The starting design is a 77-residue helical minibinder that lies against a largely helical patch of its target, an ABM domain-containing protein from Strophariaceae. All structures and binding effects described here are model predictions, not experimental findings.

Target sequence: MPIHEIIMFNASEAFATDPAGTLKPAAEFFSKTGGCLGVWGGIAEEEKTGYIVIAWETFEHHQAIMDAPGYPGTTGLAPVFAGETKKVYHVELTESPDEALSMPTTEILSMSLKKNKTRADLAGALDILTARLTAEEGCSNTYAWGQTREDPNRTVYLFLGWESTKRHFAIVGQRSYSDDILNLFSQVDIKMLHIGFNKVV

Starting binder sequence: MKSEERKIMDEKMDEFEELSLKLIESGKATEEKLNEIAEETAKDLPEDLRKANMFLPGIVIYIFKEDGGKVDFDEFQ

Co-folded model of the target and the binder:
Amino acid sequence: MPIHEIIMFNASEAFATDPAGTLKPAAEFFSKTGGCLGVWGGIAEEEKTGYIVIAWETFEHHQAIMDAPGYPGTTGLAPVFAGETKKVYHVELTESPDEALSMPTTEILSMSLKKNKTRADLAGALDILTARLTAEEGCSNTYAWGQTREDPNRTVYLFLGWESTKRHFAIVGQRSYSDDILNLFSQVDIKMLHIGFNKVV
Amino acid sequence: MKSEERKIMDEKMDEFEELSLKLIESGKATEEKLNEIAEETAKDLPEDLRKANMFLPGIVIYIFKEDGGKVDFDEFQ
Repeated sequence: MPIHEIIMFNASEAFATDPAGTLKPAAEFFSKTGGCLGVWGGIAEEEKTGYIVIAWETFEHHQAIMDAPGYPGTTGLAPVFAGETKKVYHVELTESPDEALSMPTTEILSMSLKKNKTRADLAGALDILTARLTAEEGCSNTYAWGQTREDPNRTVYLFLGWESTKRHFAIVGQRSYSDDILNLFSQVDIKMLHIGFNKVV
Repeated sequence: MKSEERKIMDEKMDEFEELSLKLIESGKATEEKLNEIAEETAKDLPEDLRKANMFLPGIVIYIFKEDGGKVDFDEFQ
């Protein structure tokens, strides 16, 4: 089962201006890297945070790169970063996020379980809300979500695709969605971002 | 959520929509002023309800900015 690395960082001016172009050195490296299944990069609409997603056949394929001589310089990622602030998670997703990542806008939810809430509680809330959303015009037909390896008891990511952020908000702003959205908010603290990803591998 | 808490939150959402629509129709709306309305209408809610209540205003403000200062509140019915 593939594992998805998510890199979150303060974007360099180069990456903010030309994400795909700035990713060319990394794309060259990762396209030749065994176990790398894809690389996406983009900027969050809400803030100047850069996001890179790397699909790995296994965590061990990524670990091998991290253990190799010259890491992290070998990856070619240095041009995307504005300094030292970055976070890296490995997410064990329920299914492929490829459809969500291919849409003009990818919704990423970063979720933290509230006290006394469980993965099962969250799964129930998502199953209600997200089943409705994937039936809406302009939403992807699938979504992917899962816990991180780094913080498996608390930190959860979700990927859902939209034709635009405006379309997403026009749908979820309808009063008929309020109960399902409030149910989700009762399970987790949420940060929601919208990213137009560029697939470079 | 208790039904009383939900009723209060719906009333604050309705208040936000009413005040925001008036400001938008006057031609004087700005993102800053709409955020001030959102914060004012939510200020008396318990902390957890305040965070949830700010979701709808955030959506409205986004659409306001994207549509050149226009929002169709009937779309949210």

On binder helix 3, F55, I59 and Y62 cover a hydrophobic strip that includes target F169, V172, I181 and F185, while binder D67 pairs with target K166. Helix 1 supplies salt bridges from R6 to target D179 and from D14 and E17 to target R175. In the binder's tail, F76 rests on target G173. Each mutant is made from, and compared with, the best design so far, called the incumbent.

## Mutant 1

The complex formed with R6->Q + F76->W is likely looser than the starting one. Glutamine gives up the salt bridge to target D179 and only grazes target L182. Tryptophan sits on target A170 instead of G173, and the tail loses its backbone hydrogen bond to target R175. Either swap could be responsible.

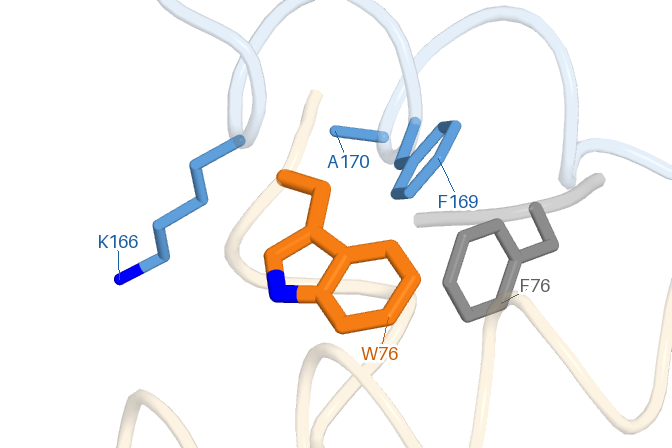
F76->W near target K166, F169 and A170, with the old binder laid onto the new pose; the old side chain is gray, the new one orange and target residues blue. Dashes in these pictures mark polar contacts in a single prediction; the description keeps to bonds found in a majority of the models.

## Mutant 2

I59->E + D67->Y is predicted to weaken the interaction greatly, and no reliable pose emerges. Binder I59 lay on target F169 and V172, where burying a carboxylate would probably be costly. Tyrosine also removes the charge that paired with target K166.

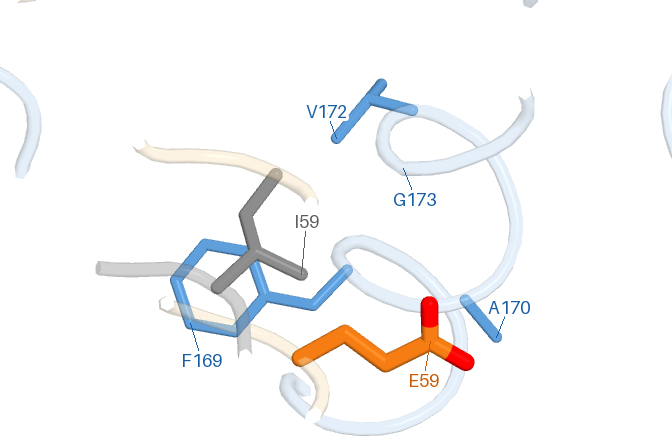
I59->E with target F169, A170, V172 and G173.

## Mutant 3

Once E5->F + Q77->E is introduced, the binder is expected to bind more tightly. On helix 1, F5 brushes target L182, where glutamate made no lasting contact. Terminal E77 only grazes target R175, though their charges are complementary. Binder R6 gains contacts with target S178, D179 and the R175 backbone, while F76 loses its backbone hydrogen bond. The benefit may be indirect. Both swaps carry forward in the new incumbent.

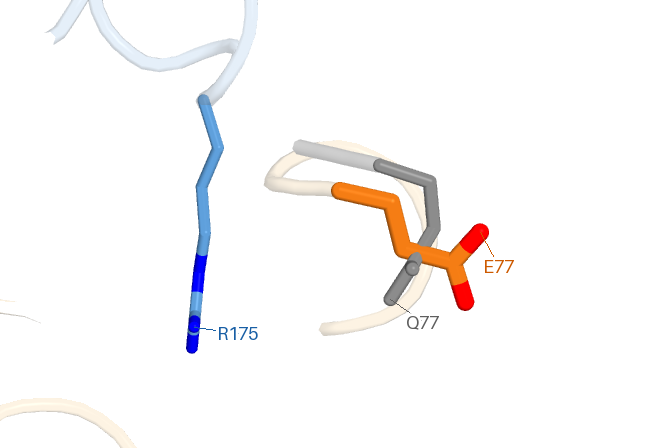
Q77->E beside target R175.

## Mutant 4

With L56->M + I63->H, the complex is likely far looser. On helix 3, methionine keeps leucine's contact with target G173. Histidine presses on target K166 and F169, where isoleucine had no steady partner, and neighboring binder Y62 loses its hydrogen bond to target E45. The polar ring may disturb this end of the interface.

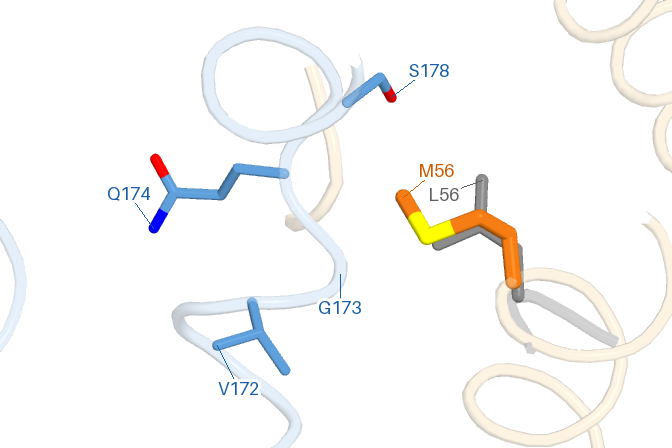
L56->M with target V172, G173, Q174 and S178.

## Mutant 5

M9->Y + E75->L is predicted to leave the interaction about where it was. Tyrosine on helix 1 keeps the contact with target L182 and adds S178, while leucine in the tail merely skims target A170 and Q174. Binder K51 gains a salt bridge to target D189, but M13 leaves target R175. With no net advantage, neither swap is kept.

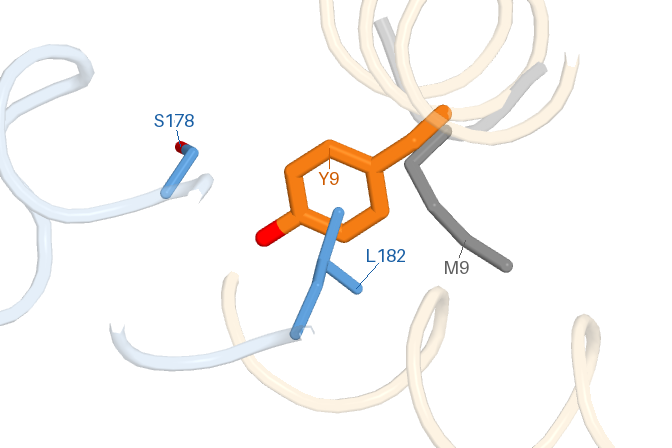
M9->Y beside target S178 and L182.

## Mutant 6

After L56->R + I59->A, predicted binding is much weaker, with no dependable pose. Arginine brings a long, charged side chain to the spot facing target G173, not far along the helix-and-loop stretch from the target's own R175. Alanine reduces the cover over target F169 and V172. This mutant alone cannot separate the two effects.

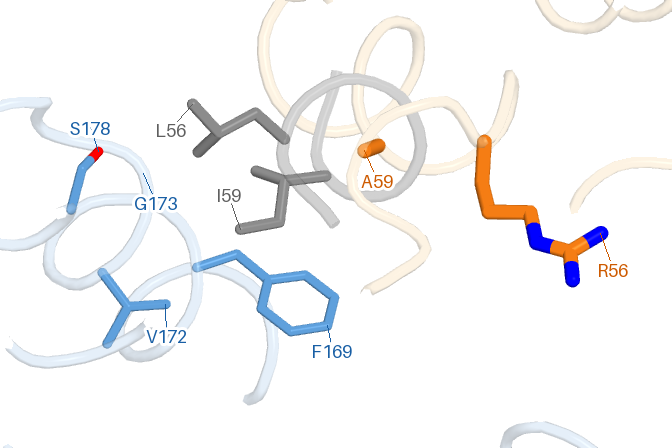
L56->R + I59->A laid onto the incumbent's pose, with target F169, V172, G173 and S178.

## Mutant 7

The complex bearing S3->A + F76->R is likely much looser. Alanine loses a faint contact between the binder's N-terminal loop and target D179. R76 hydrogen-bonds to the backbone of target G173, but replaces aromatic packing with a positive charge close to target R175. Repulsion plausibly contributes, and binder R6 also loses several contacts.

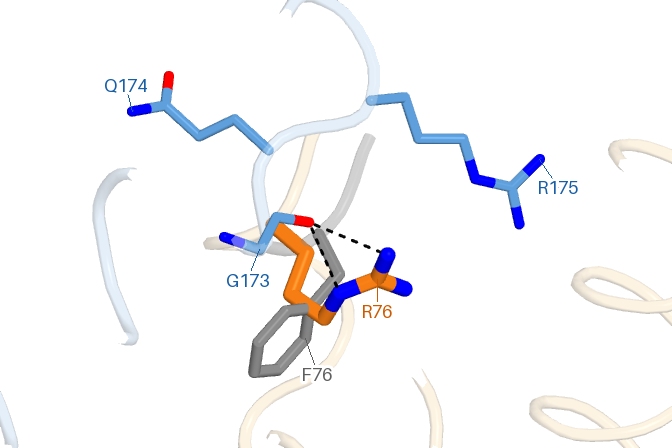
F76->R with target G173, Q174 and R175.

## Mutant 8

F5->V + F55->Q weakens the modelled interaction. Valine sits more fully on target L182 than phenylalanine did. However, binder F55 spanned target V172, I181 and F185, and glutamine reaches only F185. Poorer cover of this greasy patch is the likelier cause.

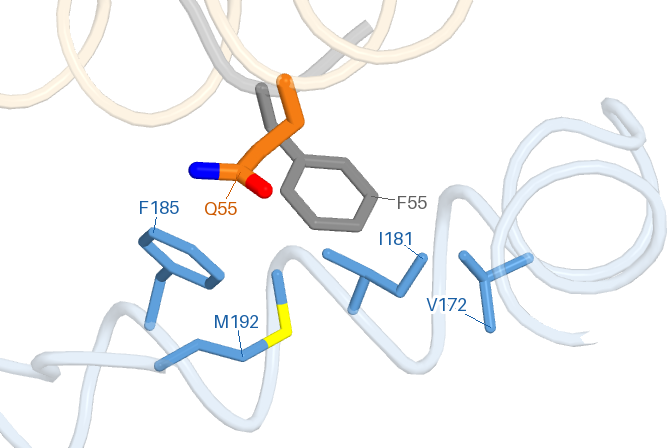
F55->Q with target V172, I181, F185 and M192.

## Mutant 9

Once K2->R + E77->Y is introduced, the binder is predicted to be neither tighter nor weaker. R2 loses lysine's glancing contact with target D179, while Y77 lies against target R175 and hydrogen-bonds to it. These changes at the chain ends may be small or may cancel, and the incumbent stays.

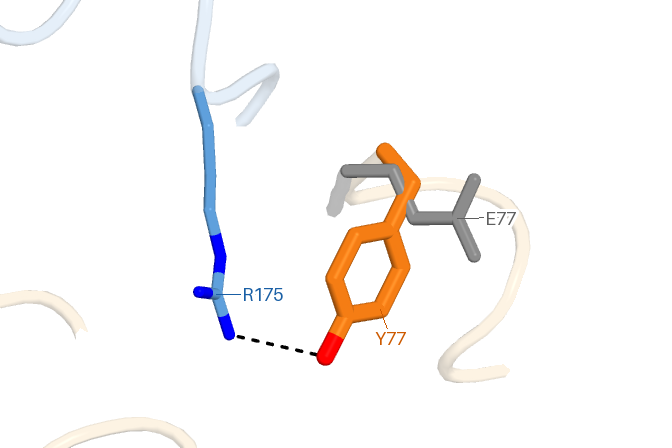
E77->Y beside target R175.

## Mutant 10

With M13->Y + F55->T, the complex is likely far looser. Binder M13 lay against target R175, which tyrosine only brushes, and the salt bridge from binder D10 to that arginine disappears. Threonine hardly reaches target F185 and leaves V172 and I181 altogether. Both helices lose contacts, so either swap may contribute.

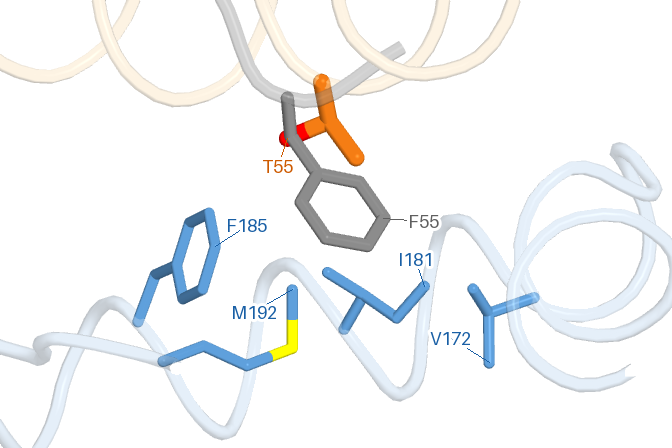
F55->T with target V172, I181, F185 and M192.

## Mutant 11

R6->L + F76->I is expected to weaken the interaction sharply. Leucine retains target L182 but cannot reproduce arginine's polar bonds to target D179 and the R175 backbone. Isoleucine still meets target G173, and its backbone bonds to target Q174. The contacts point toward position 6, although the lost aromatic ring may also matter.

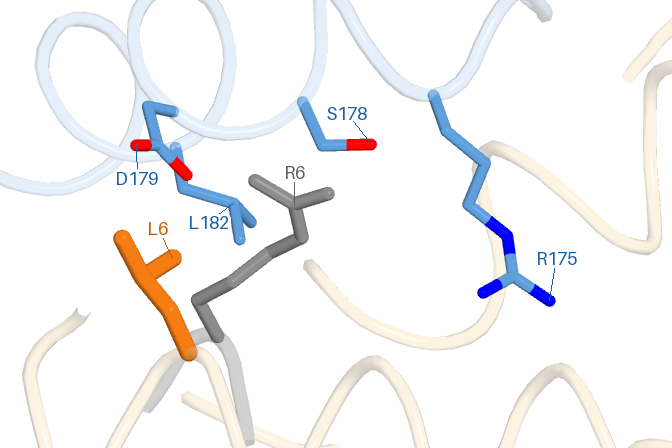
R6->L with target R175, S178, D179 and L182.

## Mutant 12

With F55->N + Y62->R in place, the binder is predicted to be far weaker and finds no convincing pose. Two aromatic rings leave helix 3 together. Asparagine is small and polar for the patch around target I181, and arginine puts a positive charge where tyrosine lay against target K166 and F169.

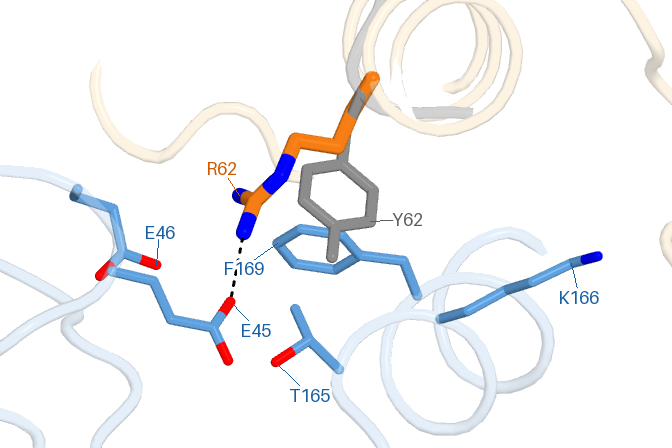
Y62->R with target E45, E46, T165, K166 and F169.

## Mutant 13

The complex formed with M13->I + F55->L is likely looser. Isoleucine scarcely meets target R175, and binder D10 again loses its salt bridge. Leucine is hydrophobic, yet of phenylalanine's three partners it keeps only target I181. This suggests that position 55 needs breadth as well as a nonpolar surface.

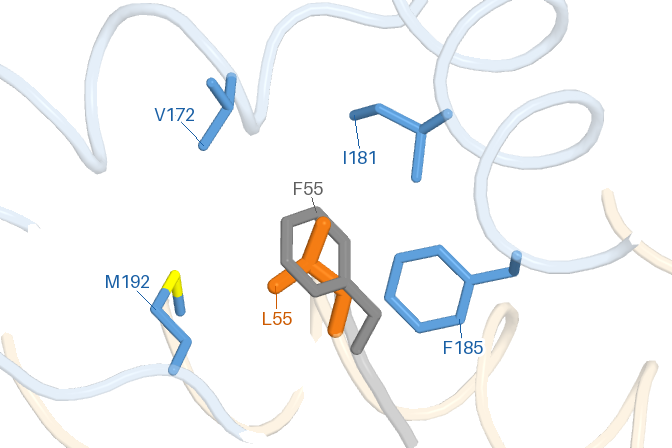
F55->L with target V172, I181, F185 and M192.

## Mutant 14

R6->S + Y62->T greatly weakens the predicted interaction. Serine hydrogen-bonds to target D179 but loses arginine's wider reach. Threonine keeps target F169 while giving up E45, T165 and K166. New hydrogen bonds from binder K2 and S3 apparently cannot make up for two shortened side chains.

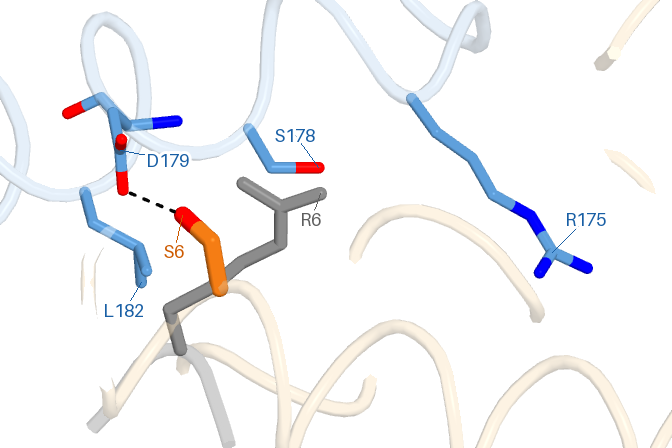
R6->S with target R175, S178, D179 and L182.

## Mutant 15

Once L56->M + I59->A is introduced, the binder is expected to bind more tightly, and this mutant becomes the incumbent. Methionine stays on target G173, and alanine keeps target F169 but releases V172. Helix 1 adjusts: S3 hydrogen-bonds to target D179, M9 meets target S178, and R6 settles against target R175 while losing its salt bridge.

Mutant 6 differs only in having arginine at 56, so methionine is strongly favored over arginine there. Mutant 4 also carried M56, which casts suspicion on its H63. A smaller residue at 59 may let helix 3 seat better, but neither swap is tested alone.

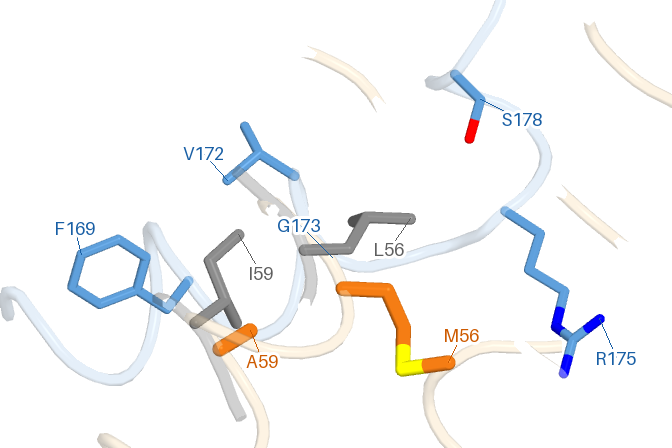
L56->M + I59->A with target F169, V172, G173, R175 and S178.

## Mutant 16

With A52->V + Y62->N, the complex is likely far looser. On helix 3, valine keeps alanine's contacts with target I181, L182 and F185 and adds S178. Asparagine only grazes target F169 and loses the hydrogen bond to target E45. The missing tyrosine is a plausible cause, though valine may also crowd a snug site.

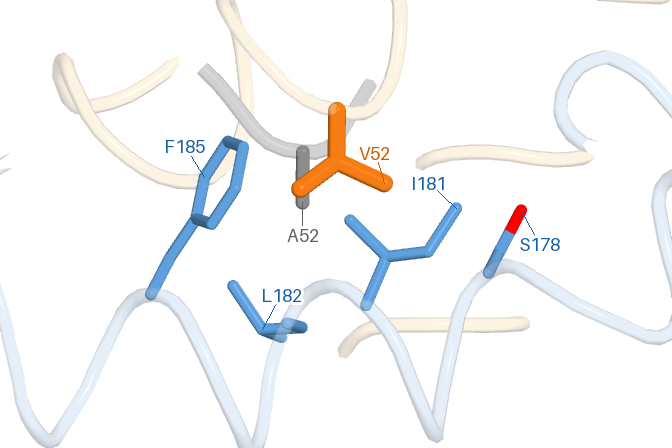
A52->V with target S178, I181, L182 and F185.

## Mutant 17

A52->E + D67->Y is predicted to weaken the interaction severely, leaving no trustworthy pose. Glutamate would bring bulk and charge among target I181, L182 and F185, while tyrosine removes the salt bridge to target K166. Both mutants containing Y67 also put an acid on a hydrophobic surface, so its own cost is unknown.

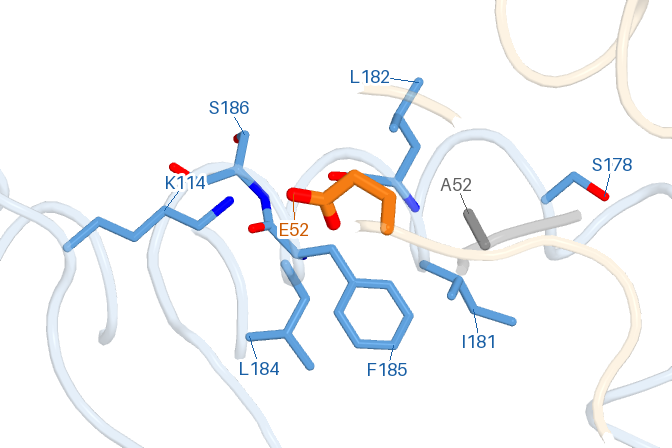
A52->E laid onto the incumbent's pose, with target K114, S178, I181, L182, L184, F185 and S186.

## The final design

The best design is mutant 15, which carries E5->F + L56->M + I59->A + Q77->E. It has a confidently modelled interface and is predicted to bind far better than the start.

Final binder sequence: MKSEFRKIMDEKMDEFEELSLKLIESGKATEEKLNEIAEETAKDLPEDLRKANMFMPGAVIYIFKEDGGKVDFDEFE

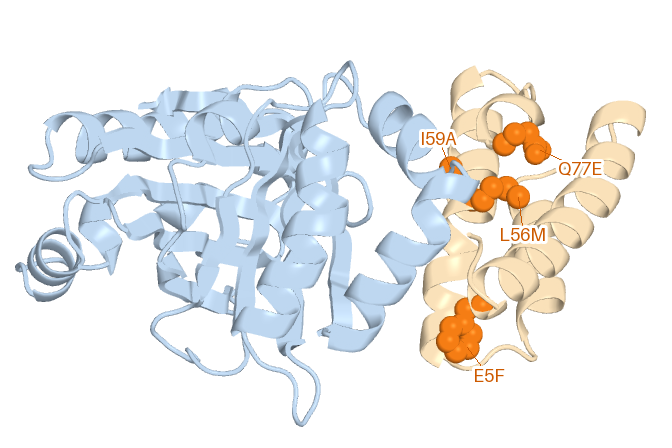
The final complex, with the target pale blue, the binder pale orange and side chains that differ from the start as orange spheres.

## What the target wants

Because swaps come in pairs, preferences at single positions are inferences. The predictions favor a nonpolar face on binder helix 3: small A52 against target I181, L182 and F185, broad F55 across target V172, I181, F185 and M192, and M56 with A59 over target G173 and F169. Binder Y62 offers both a ring for target F169 and a hydroxyl for target E45.

Around this core, they favor binder R6 reaching target R175 and D179, and M13 with the acids D10, D14 and E17 around target R175. Binder D48, K51 and D67 complement target K114, D189 and K166, and aromatic F76 covers target A170 and G173.

The predictions disfavor charge at binder positions 52, 56 and 59, histidine at 63, arginine at 76, and replacing R6, F55 or Y62. Extra contacts at the edges do not by themselves improve predicted binding.